# Changing a nanobody against a Clostridioides DUF4116 protein

The target is a DUF4116 domain-containing protein from Clostridioides, possibly a single domain of it: MAVMRDGVALKHVKEQTSRICIEAVRQTGSALRYVKNQTKEICLIAVKENPYSIVYMKNQTPELCLIAVKQNGLALKFIIEQTDEICREALKQNKYAIRYVKDKDKYEKIFDIRYLKKQKDVNEVIAIKENGKWLFTIGCQRNITKDEFIRRIYNKGGGFDLKKGINVHRKIYLDFLNRFN

The binder starts as this nanobody, numbered sequentially along the chain: QVQLQESGGGLVQAGGSLRLSCAASGSTDDAVLYGWYRQAPGKEREFVAGINVAGITSYADSVKGRFTISRDNAKNTVYLQMNSLKPEDTAVYYCAVFILDPSGRSLSGFDFYEYWGQGTQVTVSS

Co-folded model of the target and the binder:
């Protein structure tokens, strides 16, 4: 069978039967990119195999989107229509999906997340409350404490950019911290 | 291993048009989403337009009806046609491509890679 290893062989198949398409997407969900007739059955199999397969779908129904984000909340990145239910399920699965939510303010309050969007020369900051503590993720620093985040803002080594010697955007990060009180 | 090169920026009077291009080089076979983003001075980077591998497009409300994203697969290039430009459209425009890990076996299970261009300045004068 020419389609057994990755879905690329589907690209060259003249008659794509349902059986051939199903076998391809069971082997790898990304084979969906080459399926000409994306039936509901084929899409369900693909998204259950790999939730990122949602990105290849010509019709992202709410049902398929929910299946995707319940398995991997980061699949929200590739969902065009973000309903309230889809956003909530994505954030239940993975709070870092907040990065991809279009209307962040509503969900920040519900899920104890604070998000500072990337600005010119200011890094994105994601803060998540776990076990009563706020943990901050910025650049390469994951889950640092509030005290460590503050220390880096004031550090002579540039905080989040050691070569600059001082965090030139300190006020923006301090204003962000005021949102936690 | 993807490099993105934006071009087509510049100075234009309000009501004018520009066409931005984003040429992708390197391994883009597994690219799943292309996007245009912009960042004005003192503002957050914001989404402008996107096109996925299935050809479905999405636009920010502020640009709907004025901007059109398109893709030329043969040239591995994404375009942003910007019509009826306003001073509020002044920003550095960035293109981005999102590529899924072709192995599917990453430690997190579902990794994708983000590649960004260096940006091109668009300035709309009144």
């Amino acid at each position: 069978m020419a389609v057994m290893r990755d879905g690329v062989a589907l690209k060259h198949v003249k008659e794509q039967t349902s059986r051939i398409c199903i076998e391809a997407v069971r082997q790898t969900g990304s084979a969906l990119r080459y399926v000409k007739n994306q039936t509901k059955e084929i899409c369900l199999i693909a998204v259950k195999e790999n939730p990122y397969s949602i990105v290849y779908m010509k019709n992202q129904t709410p049902e398929l989107c929910l299946i995707a984000v319940k398995q991997n909340g980061l699949a929200l990145k590739f969902i065009i229509e973000q309903t309230d239910e889809i956003c909530r399920e994505a954030l239940k699965q993975n709070k870092y999906a907040i990065r991809y939510v279009k209307d962040k303010d509503k969900y920040e309050k519900i899920f104890d997340i604070r998000y500072l969007k990337k600005q010119k020369d200011v890094n994105e900051v994601i803060a998540i409350k776990e076990n009563g503590k706020w943990l901050f993720t910025i650049g390469c620093q994951r889950n640092i404490t509030k005290d460590e985040f503050i220390r880096r803002i004031y550090n002579k080594g540039g905080g989040f950019d050691l070569k600059k010697g001082i965090n030139v955007h300190r006020k923006i990060y301090l204003d962000f911290l005021n949102r936690f009180n | 291993q993807v490099q993105l090169q934006e071009s087509g920026g510049g100075l234009v009077q309000a009501g004018g048009s520009l066409r931005l291009s984003c040429a992708a080089s390197g391994s883009t076979d597994d690219a799943v989403l292309y996007g245009w983003y912009r960042q004005a001075p003192g503002k957050e980077r914001e989404f402008v337009a996107g096109i996925n591998v299935a050809g479905i497009t999405s636009y920010a409300d502020s640009v709907k009806g004025r901007f059109t994203i398109s893709r030329d697969n043969a040239k591995n290039t994404v375009y942003l046609q910007m019509n009826s430009l306003k001073p509020e459209d002044t920003a550095v425009y960035y293109c981005a491509v999102f590529i899924l890990d072709p192995s599917g076996r990453s430690l997190s299970g579902f990794d994708f890679y983000e590649y960004w261009g260096q940006g091109t300045q668009v300035t709309v004068s009144s």

All structures here are modeled and all binding effects are predicted from them, not measured.

## L33F

Is the L33F variant predicted to bind worse than the parent sequence, here the starting design? Yes, worse. The binder has no reliable placement with either leucine or phenylalanine at this CDR1 position, so contacts cannot explain the drop. L33 stays.

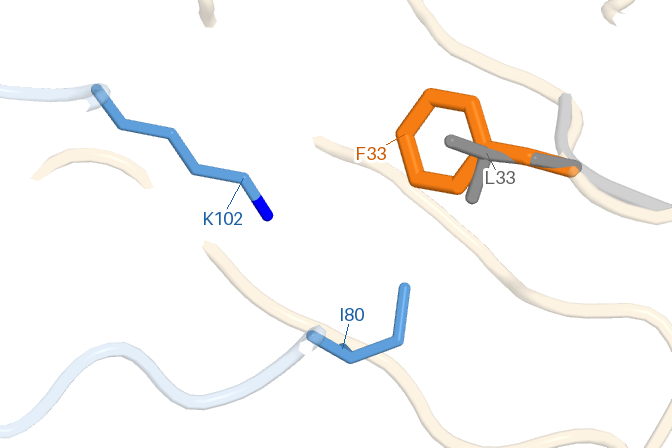
L33F with target I80 and K102, the old binder laid onto the new pose; in close-ups the old side chain is gray, the new one orange and target residues blue. Throughout, dashed lines are the polar contacts of just the one model drawn; the discussion ignores those that don't recur across predictions.

## F98N

Is F98N a predicted improvement or a regression? An improvement. With phenylalanine at this CDR3 position the binder has no settled pose; with asparagine it does, and N98 rests against target F78. The smaller side chain may make room for that ring. This variant becomes the parent sequence.

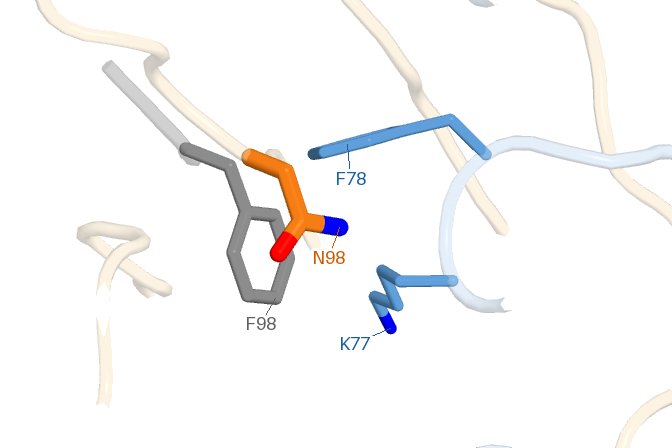
F98N with target K77 and F78.

## A54S

Might A54S be expected to bind more poorly? No, binding should be similar. In CDR2, alanine touches target K58. Serine keeps that contact and adds a hydrogen bond to the backbone of target Y56, which perhaps only repays the cost of taking its hydroxyl out of water. A54 stays.

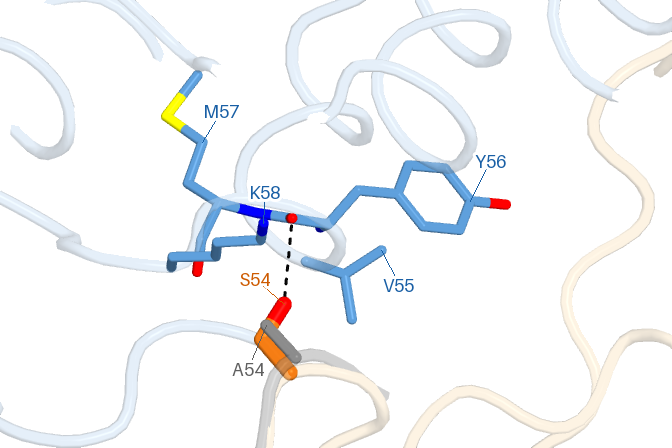
A54S with target V55, Y56, M57 and K58.

## V32W

Would V32W likely compromise the binder's hold? Yes, severely, by prediction. The CDR1 valine nestles against target V55, Y56 and F78, whereas tryptophan leaves no trustworthy pose. Its double ring is probably too large for this hydrophobic patch, and the change is dropped.

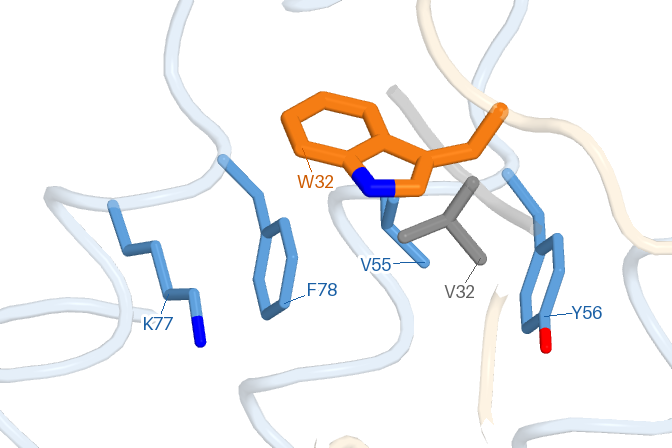
V32W with target V55, Y56, K77 and F78.

## V32K

Is predicted binding impaired by V32K? Yes, greatly. Valine's packing against target V55, Y56 and F78 gives way to an uncertain placement. Lysine is longer and charged, plausibly a poor match for these largely nonpolar neighbors. V32 stays.

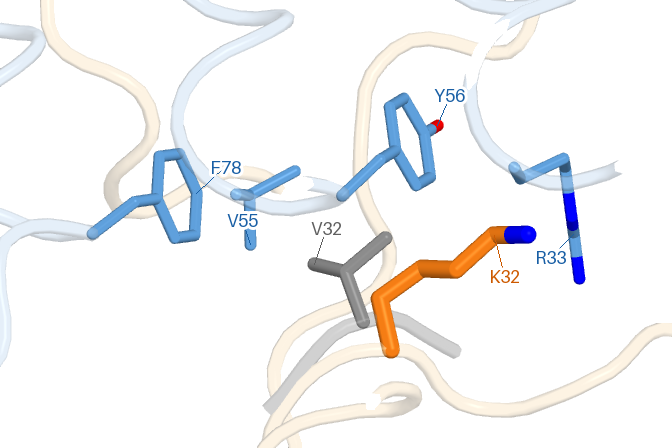
V32K laid onto the earlier design's pose, with target R33, V55, Y56 and F78.

## I56Q

Is I56Q likely to make the binder stickier? No, predicted binding is about unchanged. The CDR2 isoleucine touches target K58 and I80, while glutamine touches only I80, and binder F112 loses contact with target Y52. Those losses seem to cost little, but the change is not kept.

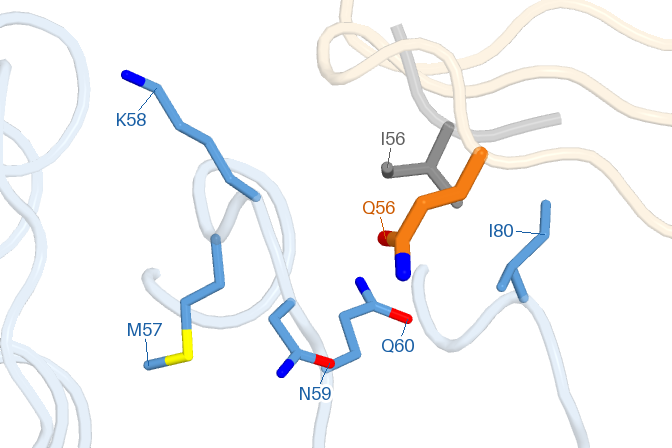
I56Q with target M57, K58, N59, Q60 and I80.

## V32I

Is the V32I variant predicted to bind worse than the parent sequence? Yes, far worse. Isoleucine is hydrophobic and branched like valine, with just one more carbon, yet the model can no longer place the binder reliably. This suggests a very tight fit against target V55, Y56 and F78, so valine remains.

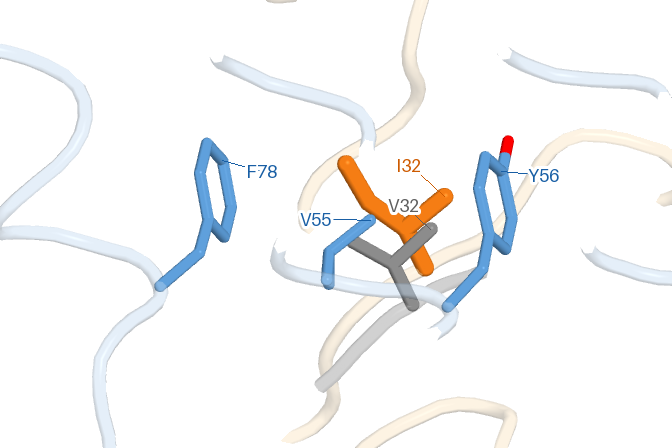
V32I with target V55, Y56 and F78.

## F112L

Is F112L an improvement or a regression in modeled binding? Neither; it performs on par. The CDR3 phenylalanine reaches target Y52, K77, F78 and Y100. Leucine keeps only K77 and F78, while binder N98 gains contact with K77. A smaller hydrophobic group apparently suffices, though the parent sequence retains F112.

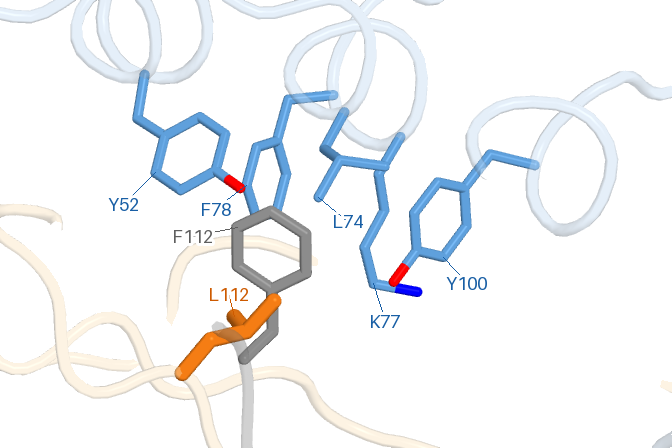
F112L with target Y52, L74, K77, F78 and Y100.

## V32H

Might V32H be expected to bind more poorly? Yes, much more poorly. Replacing valine with histidine's polar ring leaves the pose unresolved. Every substitute tried here is larger than valine, so crowding against target V55, Y56 and F78 is the simplest shared explanation. V32 stays.

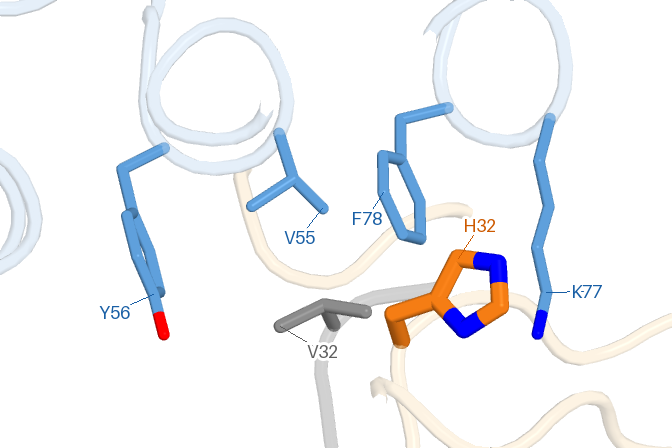
V32H with target V55, Y56, K77 and F78.

## E114Q

Would E114Q likely compromise the hold on the target? Yes, a weaker hold is predicted. The CDR3 glutamate forms a salt bridge with target K77. Glutamine has nearly the same shape but no charge, and with it the pose becomes uncertain, suggesting that the charge matters. E114 is retained.

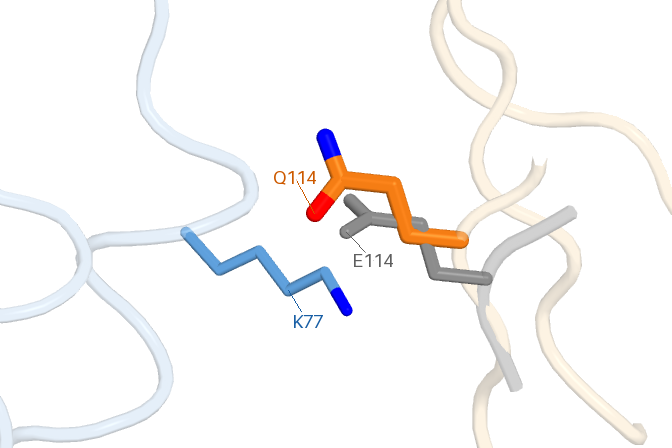
E114Q with target K77.

## I56L

Is predicted binding impaired by I56L? Not at all; it is enhanced. Isoleucine touches target K58 and I80, whereas leucine lies against Q60 and I80. Branching farther from the backbone may fit this surface better, even though binder D30 loses its salt bridge with target R33. The parent sequence now carries F98N+I56L.

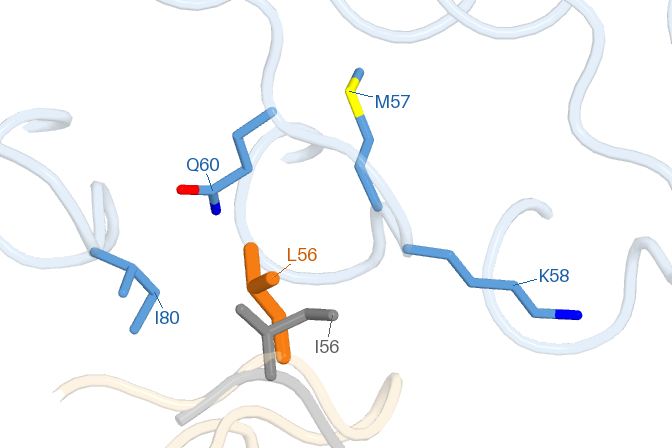
I56L with target M57, K58, Q60 and I80.

## L56M

Is L56M likely to make the binder stickier? No, it is predicted to be less sticky. Methionine adds target K58 and N59 to leucine's contacts with Q60 and I80, and the salt bridge from binder D30 to target R33 returns. These gains do not explain the decline; perhaps the flexible chain costs more to hold still. L56 stays.

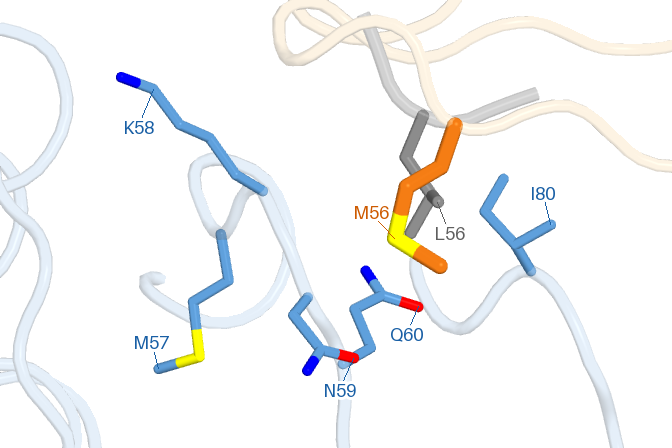
L56M with target M57, K58, N59, Q60 and I80.

## N52L

Is the N52L variant predicted to bind worse than the parent sequence? No, better. In CDR2, asparagine hydrogen-bonds to the backbone of target V55. Leucine gives up that bond and settles against target F78 and I80, and covering these hydrophobic side chains is probably worth more. The parent sequence becomes F98N+I56L+N52L.

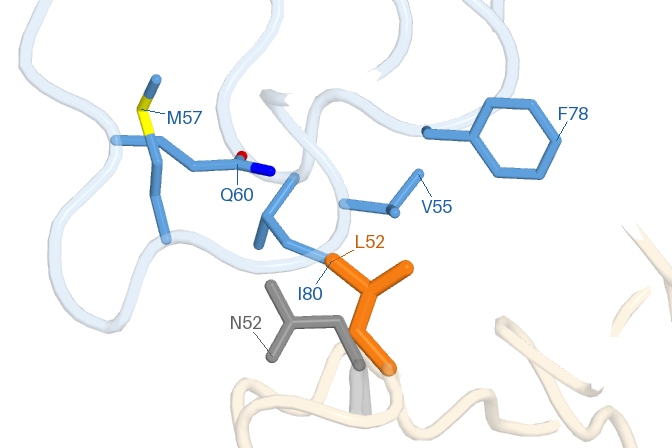
N52L with target V55, M57, Q60, F78 and I80.

## E114W

Is E114W a predicted improvement or a regression? A large regression. Tryptophan still touches target K77 but cannot form glutamate's salt bridge, and binder F112 loses contact with target Y100. As with glutamine, the missing charge is a likely cause, and bulk may add to the cost. E114 stays.

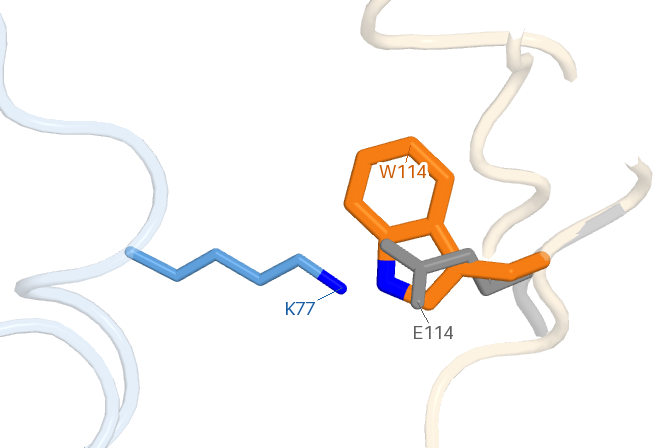
E114W with target K77.

## A54G

Might A54G be expected to bind more poorly? No, about the same. Alanine now touches target Y56, while glycine instead makes a backbone-to-backbone hydrogen bond with target V55. Binder V53 also gains contact with V55, but binder D29 loses its backbone hydrogen bond to target R33, and binder V32 parts from Y56. These shifts seem to cancel, and alanine remains.

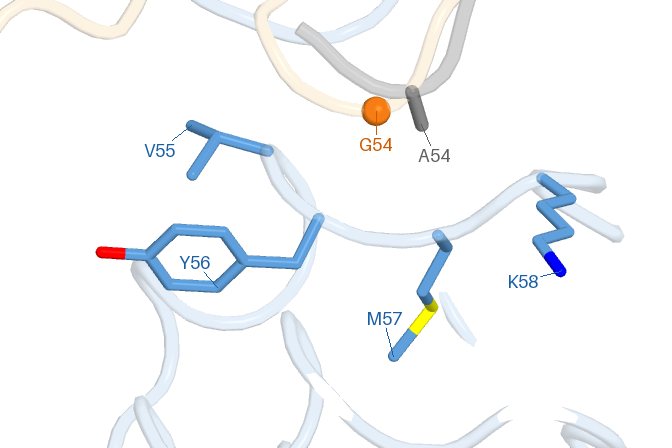
A54G with target V55, Y56, M57 and K58.

## L33Q

Would L33Q likely compromise the binder's hold? Unlikely; the predicted hold stays about the same. Glutamine preserves leucine's contact with target F78 and hydrogen-bonds to target K77, as binder N98 now does too. The new bonds may merely replace bonds to water, and the change is not adopted.

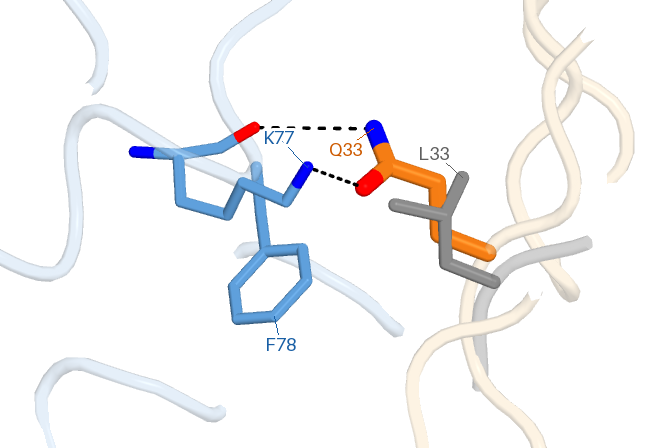
L33Q with target K77 and F78.

## L56G

Is predicted binding impaired by L56G? Yes, it is. Leucine now spans target K58, Q60 and I80, whereas glycine only grazes I80, and the binder shifts. Binder F47 meets target K102, binder L52 reaches Q60, and binder S58 hydrogen-bonds to the backbone of I80. But in CDR1, D29 loses its bond to target R33, V32 leaves target Y56, and L33 leaves target F78. Leucine probably helps seat the whole binder, and it stays.

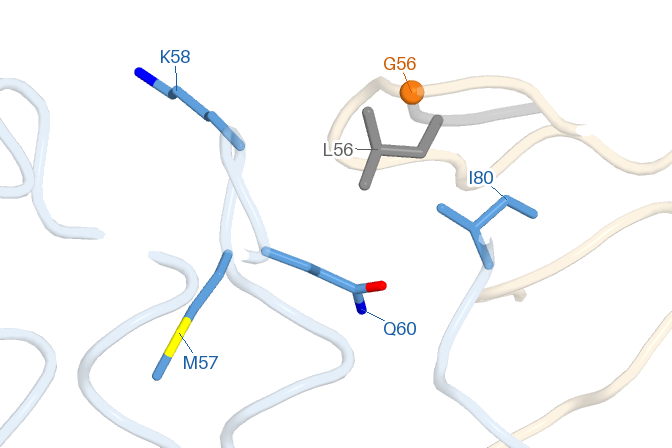
L56G with target M57, K58, Q60 and I80.

## The resulting design

The best design overall is F98N+N52L+I56L, with a confidently modeled interface and far better predicted binding than the start: QVQLQESGGGLVQAGGSLRLSCAASGSTDDAVLYGWYRQAPGKEREFVAGILVAGLTSYADSVKGRFTISRDNAKNTVYLQMNSLKPEDTAVYYCAVNILDPSGRSLSGFDFYEYWGQGTQVTVSS

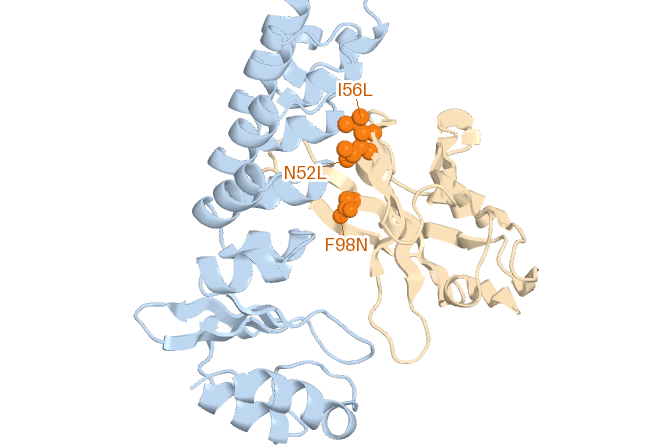
The final complex, with the target pale blue, the binder pale orange and side chains that differ from the start as orange spheres.

## What this target wants

The predictions favor closely fitted packing around target F78, which binder V32, L33, L52, N98 and F112 all touch. Position 32 wants valine against target V55, Y56 and F78, and position 98 does better with asparagine than phenylalanine. Leucine is favored at binder positions 52 and 56, both covering target I80. Position 114 wants a negative charge to pair with target K77.

There is more freedom elsewhere in the binder: position 54 tolerates the small residues serine and glycine, 112 accepts leucine, and 33 accepts glutamine. Other modeled contacts go untested, including binder D29 and D30 with target R33, binder L100 and F110 with target Y52, and framework E44 and R45 with target K117.

The predictions argue against enlarging binder V32, neutralizing E114, or trading L56 for methionine or glycine. They also caution against judging a change by added contacts alone, since extra hydrogen bonds at positions 33 and 54 bring no clear gain.